# Fitting a minibinder to an Erysipelothrix phosphoesterase

The binder covers a patch of an Erysipelothrix phosphoesterase where loops meet helices. The loops present tyrosine, proline, cysteine and arginine, while the helices offer valine, methionine and leucine alongside polar and acidic side chains.

Target sequence: MNILIISDIHGSHERLRDVLNTPYPYDMVVLVGDNLYHGPRNPILEDYNPQKVADQLNGLSVPVLAVRGNCDAEVDQMLLNFSMMQDYTVTNLNNITTYITHGHLLNPVDDGPKKRSRLFISGHTHIPTMNDVDGVMLFNPGSIALPKEGHPNTYGYLSGTTLTTFTLKHEVYMTSSLSYE

Starting binder, 94 residues: MSIDDEARYFLRLAKTSIEASDFDDAEELERYKERRINHIVALYPRVVWGKSPDEDESISEEERERRRQRIAELKAKMQEIAKSPEAKLYFPQQ

Co-folded model of the target and the binder:
């Protein structure tokens, strides 16, 4: 299965369009939160249009798995045709035990499931990361819209056991293998 | 639903996990309140009618203008609430 991993869209409809038009095939989209609203301190980008972002996401023909970010609200859920209000989820992606959360909440209940996962996906910081710590890959796809700390705009991609961070020009920025027993 | 009830309903639906500690000062928080109201106003026509009145060719010009007026009334009421003591129910406080 090929999985597109997108975080921190913040209403940037043109950057979302660019990511969704990736040349790489995908069967599923994972949204790591902060889809529509620009955020309390973020600049309002010239392409900010939460209604167009909602249209693009609602138009996806593949399954969407989403978690709630700190900028997401119930009014956003009323527009989106997939569930996005859960604070976290645990699932299997390509037989990889995966924990997904936006990362804006401190929650002691997460410690056990995080340690038992192979892949831990977060967003919120707008900083793409890929750190394998004690057998848990700590992954942040970065922000497609508002990158920080000098990083490019990025999105994530999981194909088989290969985890990749791409720039919006669809060039490899980071990559790692999650396989190994 | 009255404009008063609808304004409060949408202000509640627009609550986020953003807290007062996310702001440097009171001016930044006031800008957040206004931007949050603008976000509600942007989404409201899609939530209640499926389309913006400006995009809907199936309605009369009279109905289109009535919908524009409703949006303006909703915005004004939410701005009024944001400046009142009731604001603490919907927004972070200093």
């Amino acid at each position: 299965m090929n999985i597109l991993i997108i975080s921190d869209i913040h209403g940037s409809h043109e950057r979302l369009r660019d990511v969704l038009n990736t040349p790489y095939p995908y069967d599923m989209v994972v949204l790591v939160g902060d889809n529509l609203y620009h955020g309390p301190r973020n600049p309002i980008l010239e392409d900010y249009n939460p209604q167009k972002v909602a249209d693009q996401l609602n138009g996806l023909s593949v399954p969407v798995l989403a978690v709630r970010g700190n900028c997401d609200a119930e009014v956003d859920q009323m527009l989106l045709n997939f569930s996005m209000m859960q604070d976290y989820t645990v699932t299997n992606l390509n037989n990889i035990t995966t924990y997904i959360t936006h990362g804006h909440l401190l929650n002691p209940v997460d410690d056990g499931p995080k340690k038992r996962s192979r892949l831990f996906i977060s967003g919120h910081t707008h900083i793409p990361t890929m750190n394998d710590v004690d057998g848990v890959m700590l992954f942040n796809p970065g922000s497609i819209a508002l990158p920080k700390e000098g990083h490019p705009n990025t999105y994530g991609y999981l194909s088989g056991t290969t985890l990749t961070t791409f720039t919006l020009k669809h060039e490899v920025y980071m990559t790692s293998s999650l396989s190994y027993e | 639903m009255s404009i008063d009830d609808e304004a409060r309903y949408f202000l509640r639906l627009a609550k986020t996990s953003i807290e007062a500690s996310d702001f440097d000062d009171a001016e930044e928080l006031e800008r957040y309140k206004e931007r949050r109201i603008n976000h509600i106003v942007a989404l409201y026509p899609r939530v209640v009618w499926g389309k913006s009145p400006d995009e809907d060719e199936s309605i009369s010009e009279e109905e289109r203008e009535r919908r524009r007026q409703r949006i303006a009334e909703l915005k004004a009421k939410m701005q009024e609430i944001a400046k009142s003591p009731e604001a603490k129910l919907y927004f972070p406080q200093q």

The structures and binding outcomes described here all come from computation, not measurement. Each step is compared with the working design, the best variant so far, and its changes are kept only if they improve on it. Changes are always in the binder, and target residues are labelled as such.

## Loop and helix contacts around target Cys71 and Tyr37

Step 1. Judge the Thr16→Gly variant: does binding drop?

Prediction: Yes, it drops. In the binder's loop, Thr16 rests against target Cys71, a contact glycine loses. Glycine also makes loops more flexible, so both lost packing and a looser backbone may contribute. Thr16 stays.

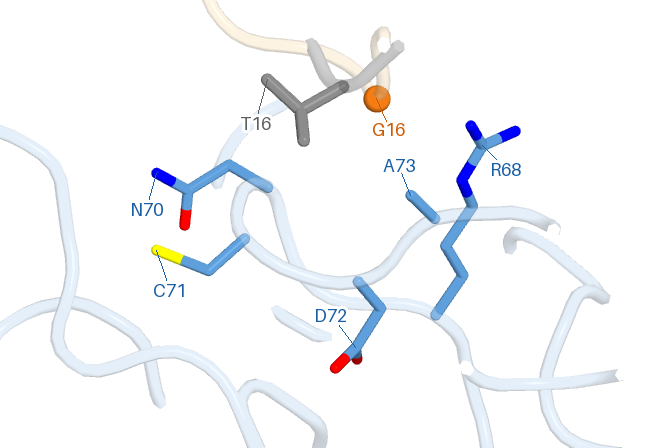
Thr16→Gly, with the old side chain gray, the new residue orange, and target Arg68, Asn70, Cys71, Asp72 and Ala73 blue. The close-ups each come from a single predicted structure, whose polar contacts are dashed; the discussion ignores those that don't recur across predictions.

Step 2. Is it true, as a colleague thinks, that Arg36→Gln weakens binding?

Prediction: No, binding is comparable. On the binder's second helix, glutamine lies against target Tyr37 as arginine does, and adds a hydrogen bond to it. New hydrogen bonds often just replace bonds to water, which may explain the tie. Arg36 stays.

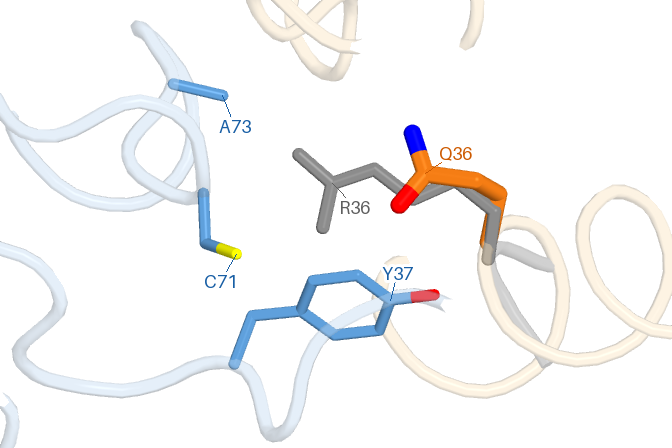
Arg36→Gln beside target Tyr37, Cys71 and Ala73.

Step 3. Would His39→Val, Ala42→His and Val47→Tyr, all on the second helix, compromise the binder's hold?

Prediction: Unlikely; the hold probably stays the same. Val39 keeps target Tyr37 but gives up target Leu36, Pro50 and a hydrogen bond to Asp76. His42 bonds to target Gln51, as the backbone of Ala42 does, and Tyr47 retains target Met78 but not Leu79. None is kept.

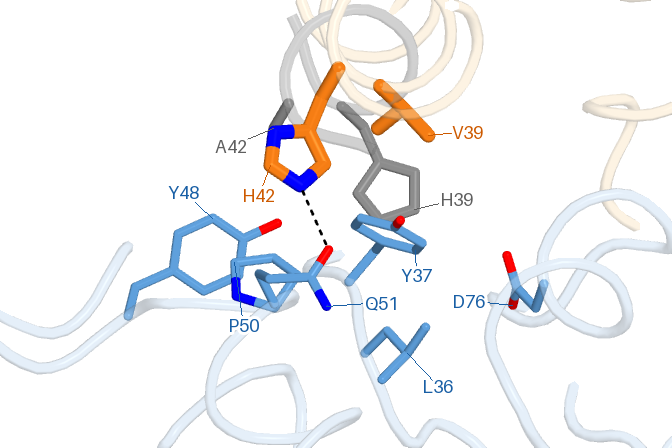
His39→Val and Ala42→His near target Leu36, Tyr37, Pro50, Gln51 and Asp76.

Step 4. How would binding shift with Thr16→Ala, His39→Ile and Leu43→Met?

Prediction: It would probably not shift. Ala16, unlike glycine, still reaches target Cys71. Ile39 meets target Tyr37 and Tyr48 but cannot bond to Asp76. One helical turn along, Met43 keeps target Leu79 and exchanges Val75 for Tyr37, Pro50 and Gln51. Gains may offset losses, and the working design stands.

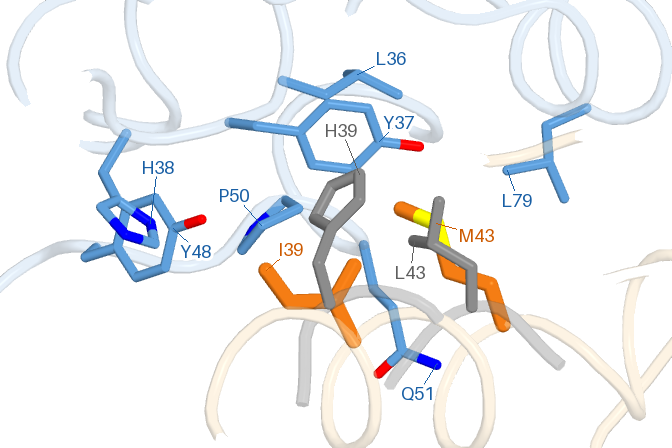
Leu43→Met and His39→Ile among target Tyr37, Tyr48, Pro50, Gln51 and Leu79.

## The charged sites at target Arg41 and Asp55

Step 5. Is Phe23→Leu expected to increase affinity?

Prediction: No; no change is expected. The ring of loop residue Phe23 sits on target Pro40, whereas leucine only skims target Pro40 and Arg41. That ring contact seems dispensable here, but with nothing gained, Phe23 stays.

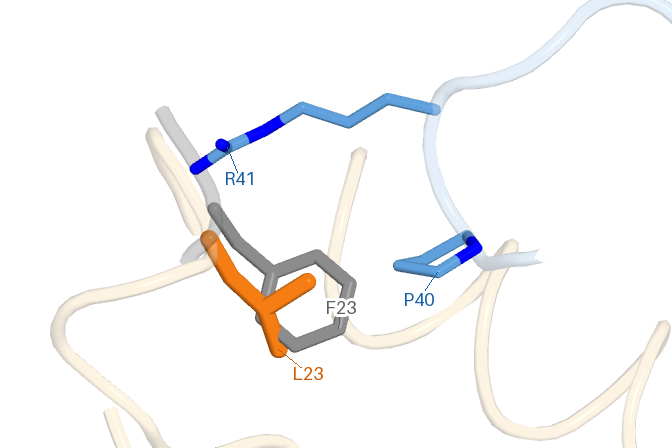
Phe23→Leu next to target Pro40 and Arg41.

Step 6. Do Lys15→Met, Leu43→Tyr and Arg46→Glu make a better binder?

Prediction: No, a far worse one. Arg46, on the second helix, forms a salt bridge with target Asp55 and a hydrogen bond to the backbone of target Gln51. Glutamate loses both and may repel the aspartate. Tyr43 touches more of the target but could crowd it, and loop residue Met15 gains a backbone bond to target Arg68. The blame cannot be divided, and all are dropped.

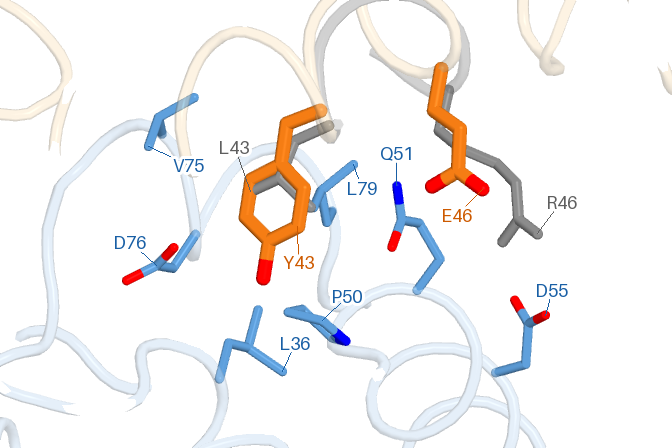
Leu43→Tyr and Arg46→Glu facing target Pro50, Gln51, Asp55, Val75 and Leu79.

Step 7. Judge Tyr9→Gly, Lys15→Asn and Asp24→Glu together: does binding fall?

Prediction: No, it holds steady. Tyr9, on the first helix, only grazes target Met78, so glycine has little contact to lose. Asn15 gains a backbone bond to target Arg68, while Glu24 in the loop lacks aspartate's salt bridge to target Arg41. The working design is unchanged.

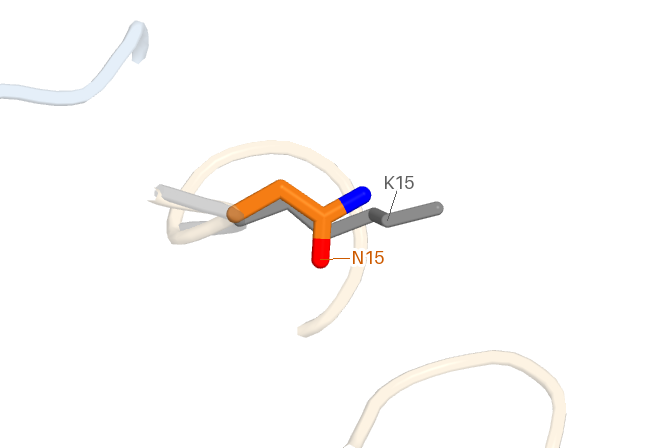
Lys15→Asn, with no target residue near enough to be drawn.

## The helices over target Val75 and Gln51

Step 8. A colleague suspects that Phe10→Met, Glu28→Gln and His39→Lys give poorer binding. Is that so?

Prediction: Yes, binding weakens. On the first helix, Met10 largely loses the contact Phe10 makes with target Val75. On the second, Gln28 still touches target Arg41 but has no charge for a salt bridge. Lys39 gains one with target Asp76 while losing Pro50. Adding a salt bridge evidently guarantees nothing, and the set is discarded.

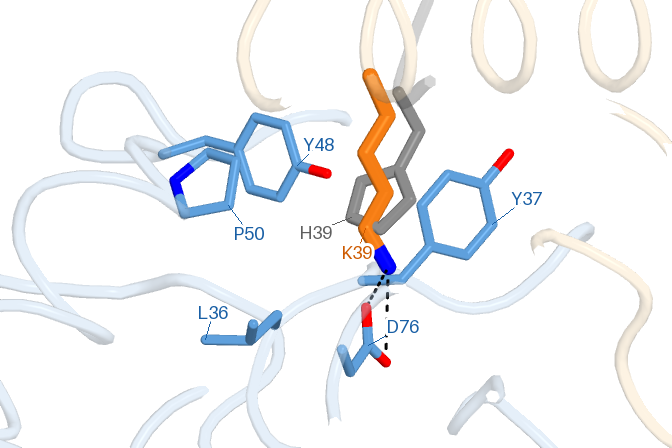
His39→Lys among target Leu36, Tyr37, Tyr48, Pro50 and Asp76.

Step 9. Would Phe10→Leu, Phe23→Asn and Ala42→Gly loosen the binder's hold?

Prediction: Unlikely; the hold would probably tighten. Leu10 and Asn23 let go of target Val75 and Pro40, respectively, and Gly42 keeps the backbone bond to target Gln51. Elsewhere, binder Arg35 gains contacts with target Tyr37 and Gly39, and the bonds to target Arg41 rearrange. These shifts do not clearly explain the gain. All three changes enter the working design.

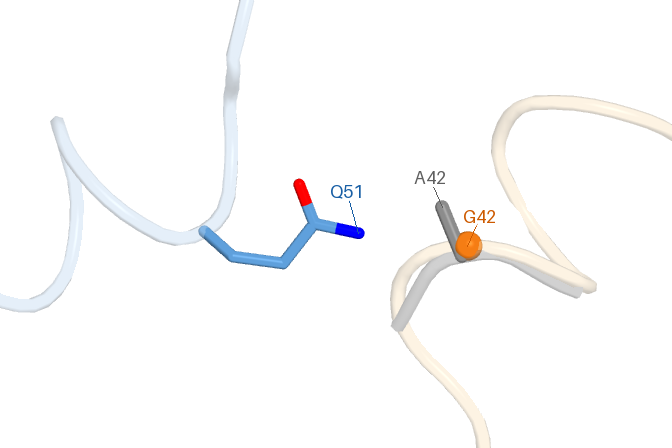
Ala42→Gly beside target Gln51.

Step 10. How would binding respond to Leu10→Phe, Asn23→Phe and Asp24→Glu?

Prediction: It would probably strengthen. The restored rings cover target Val75 and Pro40 again, and binder Tyr32 and Arg36 settle against target Tyr37, although Glu24 loses the salt bridge to target Arg41. Recovered hydrophobic packing is a plausible cause, but no change is isolated. The working design is now the starting sequence with Glu24 and Gly42.

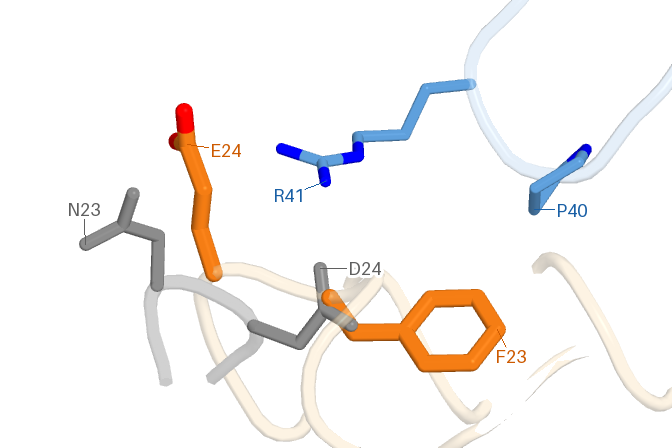
Asp24→Glu and Asn23→Phe near target Pro40 and Arg41.

Step 11. Are Phe10→Ile, Arg36→Ala and Arg46→Lys expected to raise affinity?

Prediction: No; a large decrease is expected. Ile10 leaves target Val75, Ala36 scarcely reaches target Tyr37, and binder His39 loses its bond to target Asp76. Lys46 preserves arginine's packing and its salt bridge to target Asp55. That points toward the other two changes without proving them responsible. None is kept.

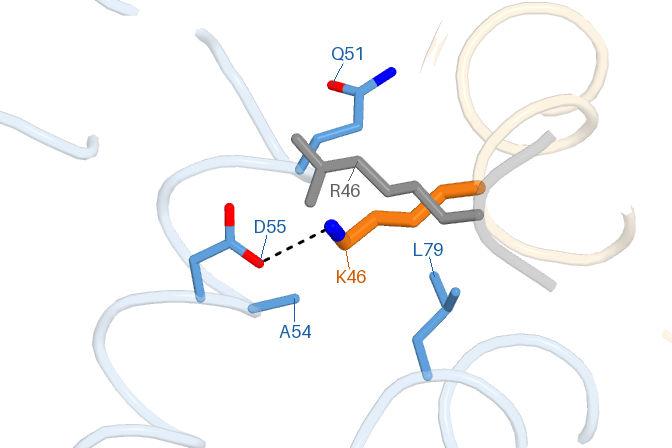
Arg46→Lys with target Gln51, Ala54, Asp55 and Leu79.

Step 12. Does Leu43→Trp improve the binder?

Prediction: No, it makes it worse. Leucine fits among target Gln51, Val75 and Leu79. Tryptophan adds target Leu36, Pro50 and Ala54 but leaves Val75. Binder Leu13 also stops packing against that valine, and binder His39 loses its bond to target Asp76. The bulky ring probably displaces its neighbours, and Leu43 stays.

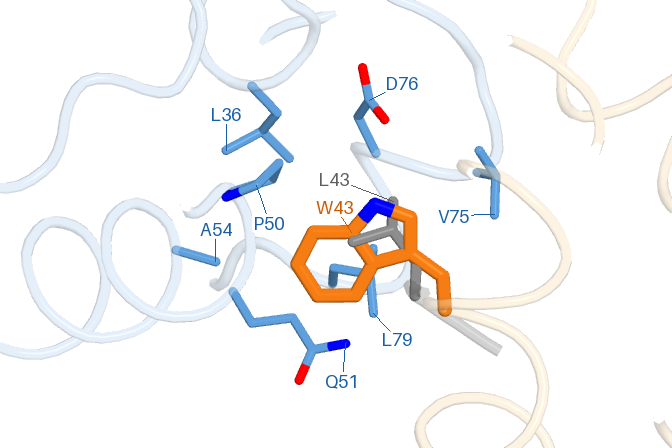
Leu43→Trp among target Leu36, Pro50, Gln51, Ala54, Val75 and Leu79.

## Around target Pro40, Pro50 and Ala73

Step 13. Judge the variant with Arg12→Tyr, Ile18→Leu and Glu28→Tyr: does binding drop?

Prediction: Yes, it drops. Loop residue Ile18 spans target Tyr37, Pro40 and Cys71, while leucine, branched differently, holds only the proline. Tyr28 loses touch with target Arg41, and position 12 on the first helix makes no lasting contact either way. Either loss could matter, and the working design stands.

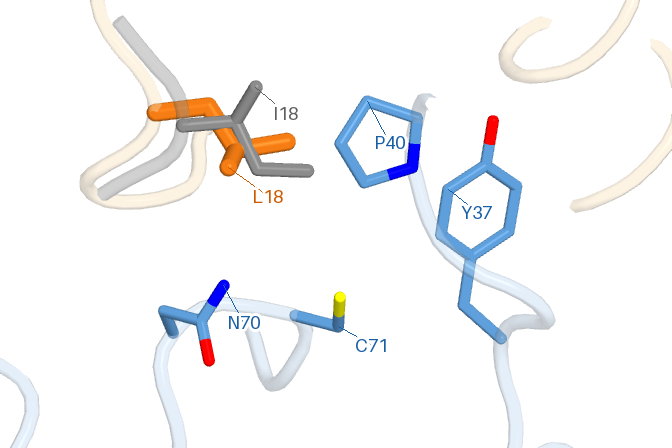
Ile18→Leu beside target Tyr37, Pro40, Asn70 and Cys71.

Step 14. Is it true, as a colleague thinks, that Phe10→Asp, Arg36→Phe and Gly42→Tyr weaken binding?

Prediction: Yes, and by a wide margin. Asp10 loses target Val75, a hydrophobic partner poorly suited to a charge, and Phe36 only brushes target Tyr37. Tyr42 bonds to target Asn49 and lies over Pro50 and Gln51, but binder His39 withdraws from target Leu36 and Pro50. As in step 11, positions 10 and 36 change together, so their effects cannot be separated. All are dropped.

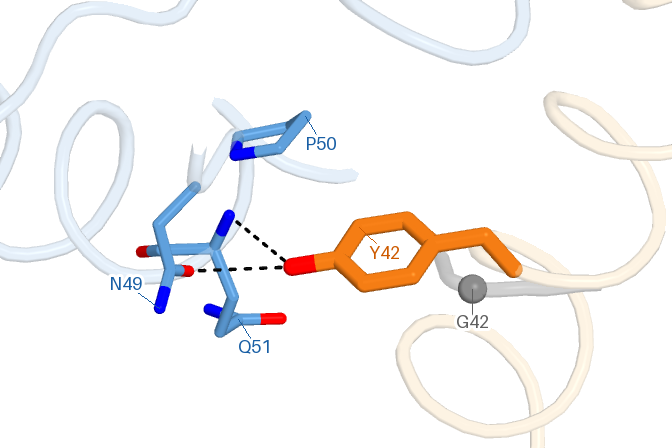
Gly42→Tyr against target Asn49, Pro50 and Gln51.

Step 15. Would Ala14→Gly, Phe23→Leu and Glu28→Asp compromise the hold?

Prediction: Unlikely; it probably stays the same. Position 14, on the first helix, only skirts target Ala73 and Val75 with either residue. Leu23 and Asp28 draw back from target Pro40 and Arg41, respectively, with no apparent net cost. The set is not carried forward.

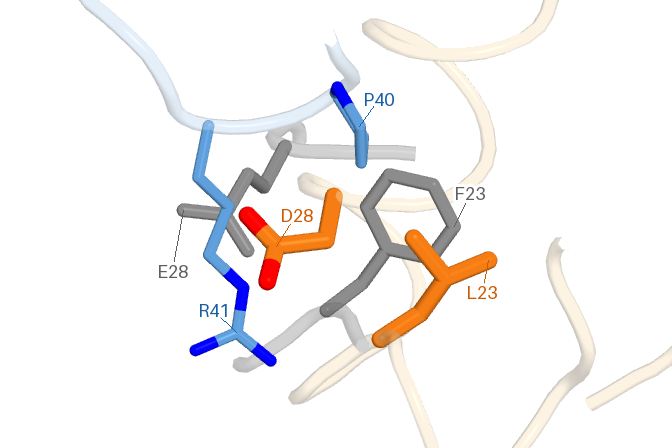
Glu28→Asp and Phe23→Leu near target Pro40 and Arg41.

Step 16. How would binding shift with Ala14→Gly alone?

Prediction: It would probably strengthen. Contact with target Ala73 and Val75 remains marginal and does not explain the gain. Glycine might ease the turn from helix into loop, a benefit perhaps masked by the other changes in step 15. Gly14 joins the working design.

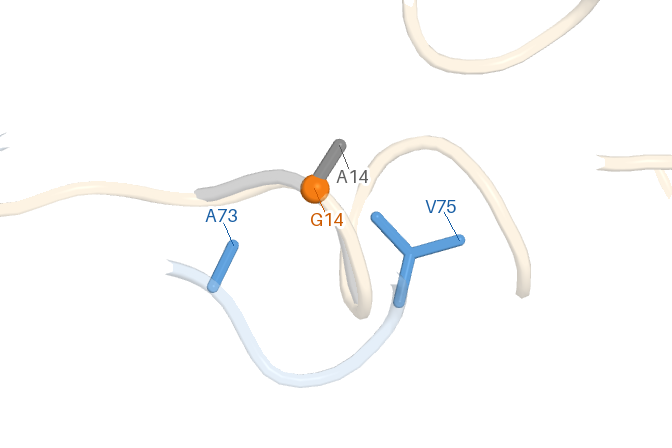
Ala14→Gly beside target Ala73 and Val75.

## The whole interface

The best variant in the series carries Ala14→Gly, Asp24→Glu and Ala42→Gly, and is predicted to bind far better than the start. Only Ala14→Gly is tested on its own.

Final sequence: MSIDDEARYFLRLGKTSIEASDFEDAEELERYKERRINHIVGLYPRVVWGKSPDEDESISEEERERRRQRIAELKAKMQEIAKSPEAKLYFPQQ

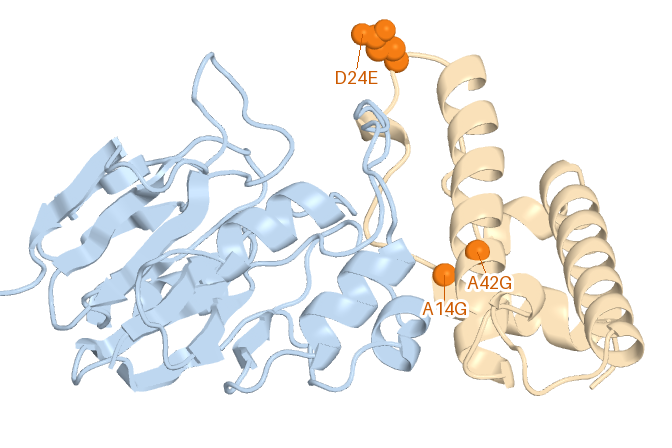
The final complex, with the target pale blue, the binder pale orange, and the side chains that differ from the start as orange spheres.

The predictions favor well-fitted hydrophobic side chains over the target's Val75, Met78 and Leu79, supplied by binder Phe10, Leu13, Leu43 and Val47. Binder Leu13 and Ser17 add backbone hydrogen bonds. Against the target's loops, binder Thr16 and Ile18 cover target Cys71, while binder Tyr32, Arg36 and His39 surround target Tyr37. Glutamine also serves at position 36, as does leucine at 23, and valine or isoleucine at 39 is tolerated alongside other changes.

They also favor complementary charges: binder Arg46 opposite target Asp55, and binder Glu24 and Glu28 near target Arg41. Both glutamates form salt bridges in the final model, though these come and go across the series. Glycine is preferred at position 14 and appears to suit 42.

The clearest things to avoid are glycine at binder position 16 and tryptophan at 43. With less certainty, because the changes come in groups, the predictions also argue against tyrosine at 43, a negative charge at 46, leucine at 18, and giving up the contacts at 10 and 36 together.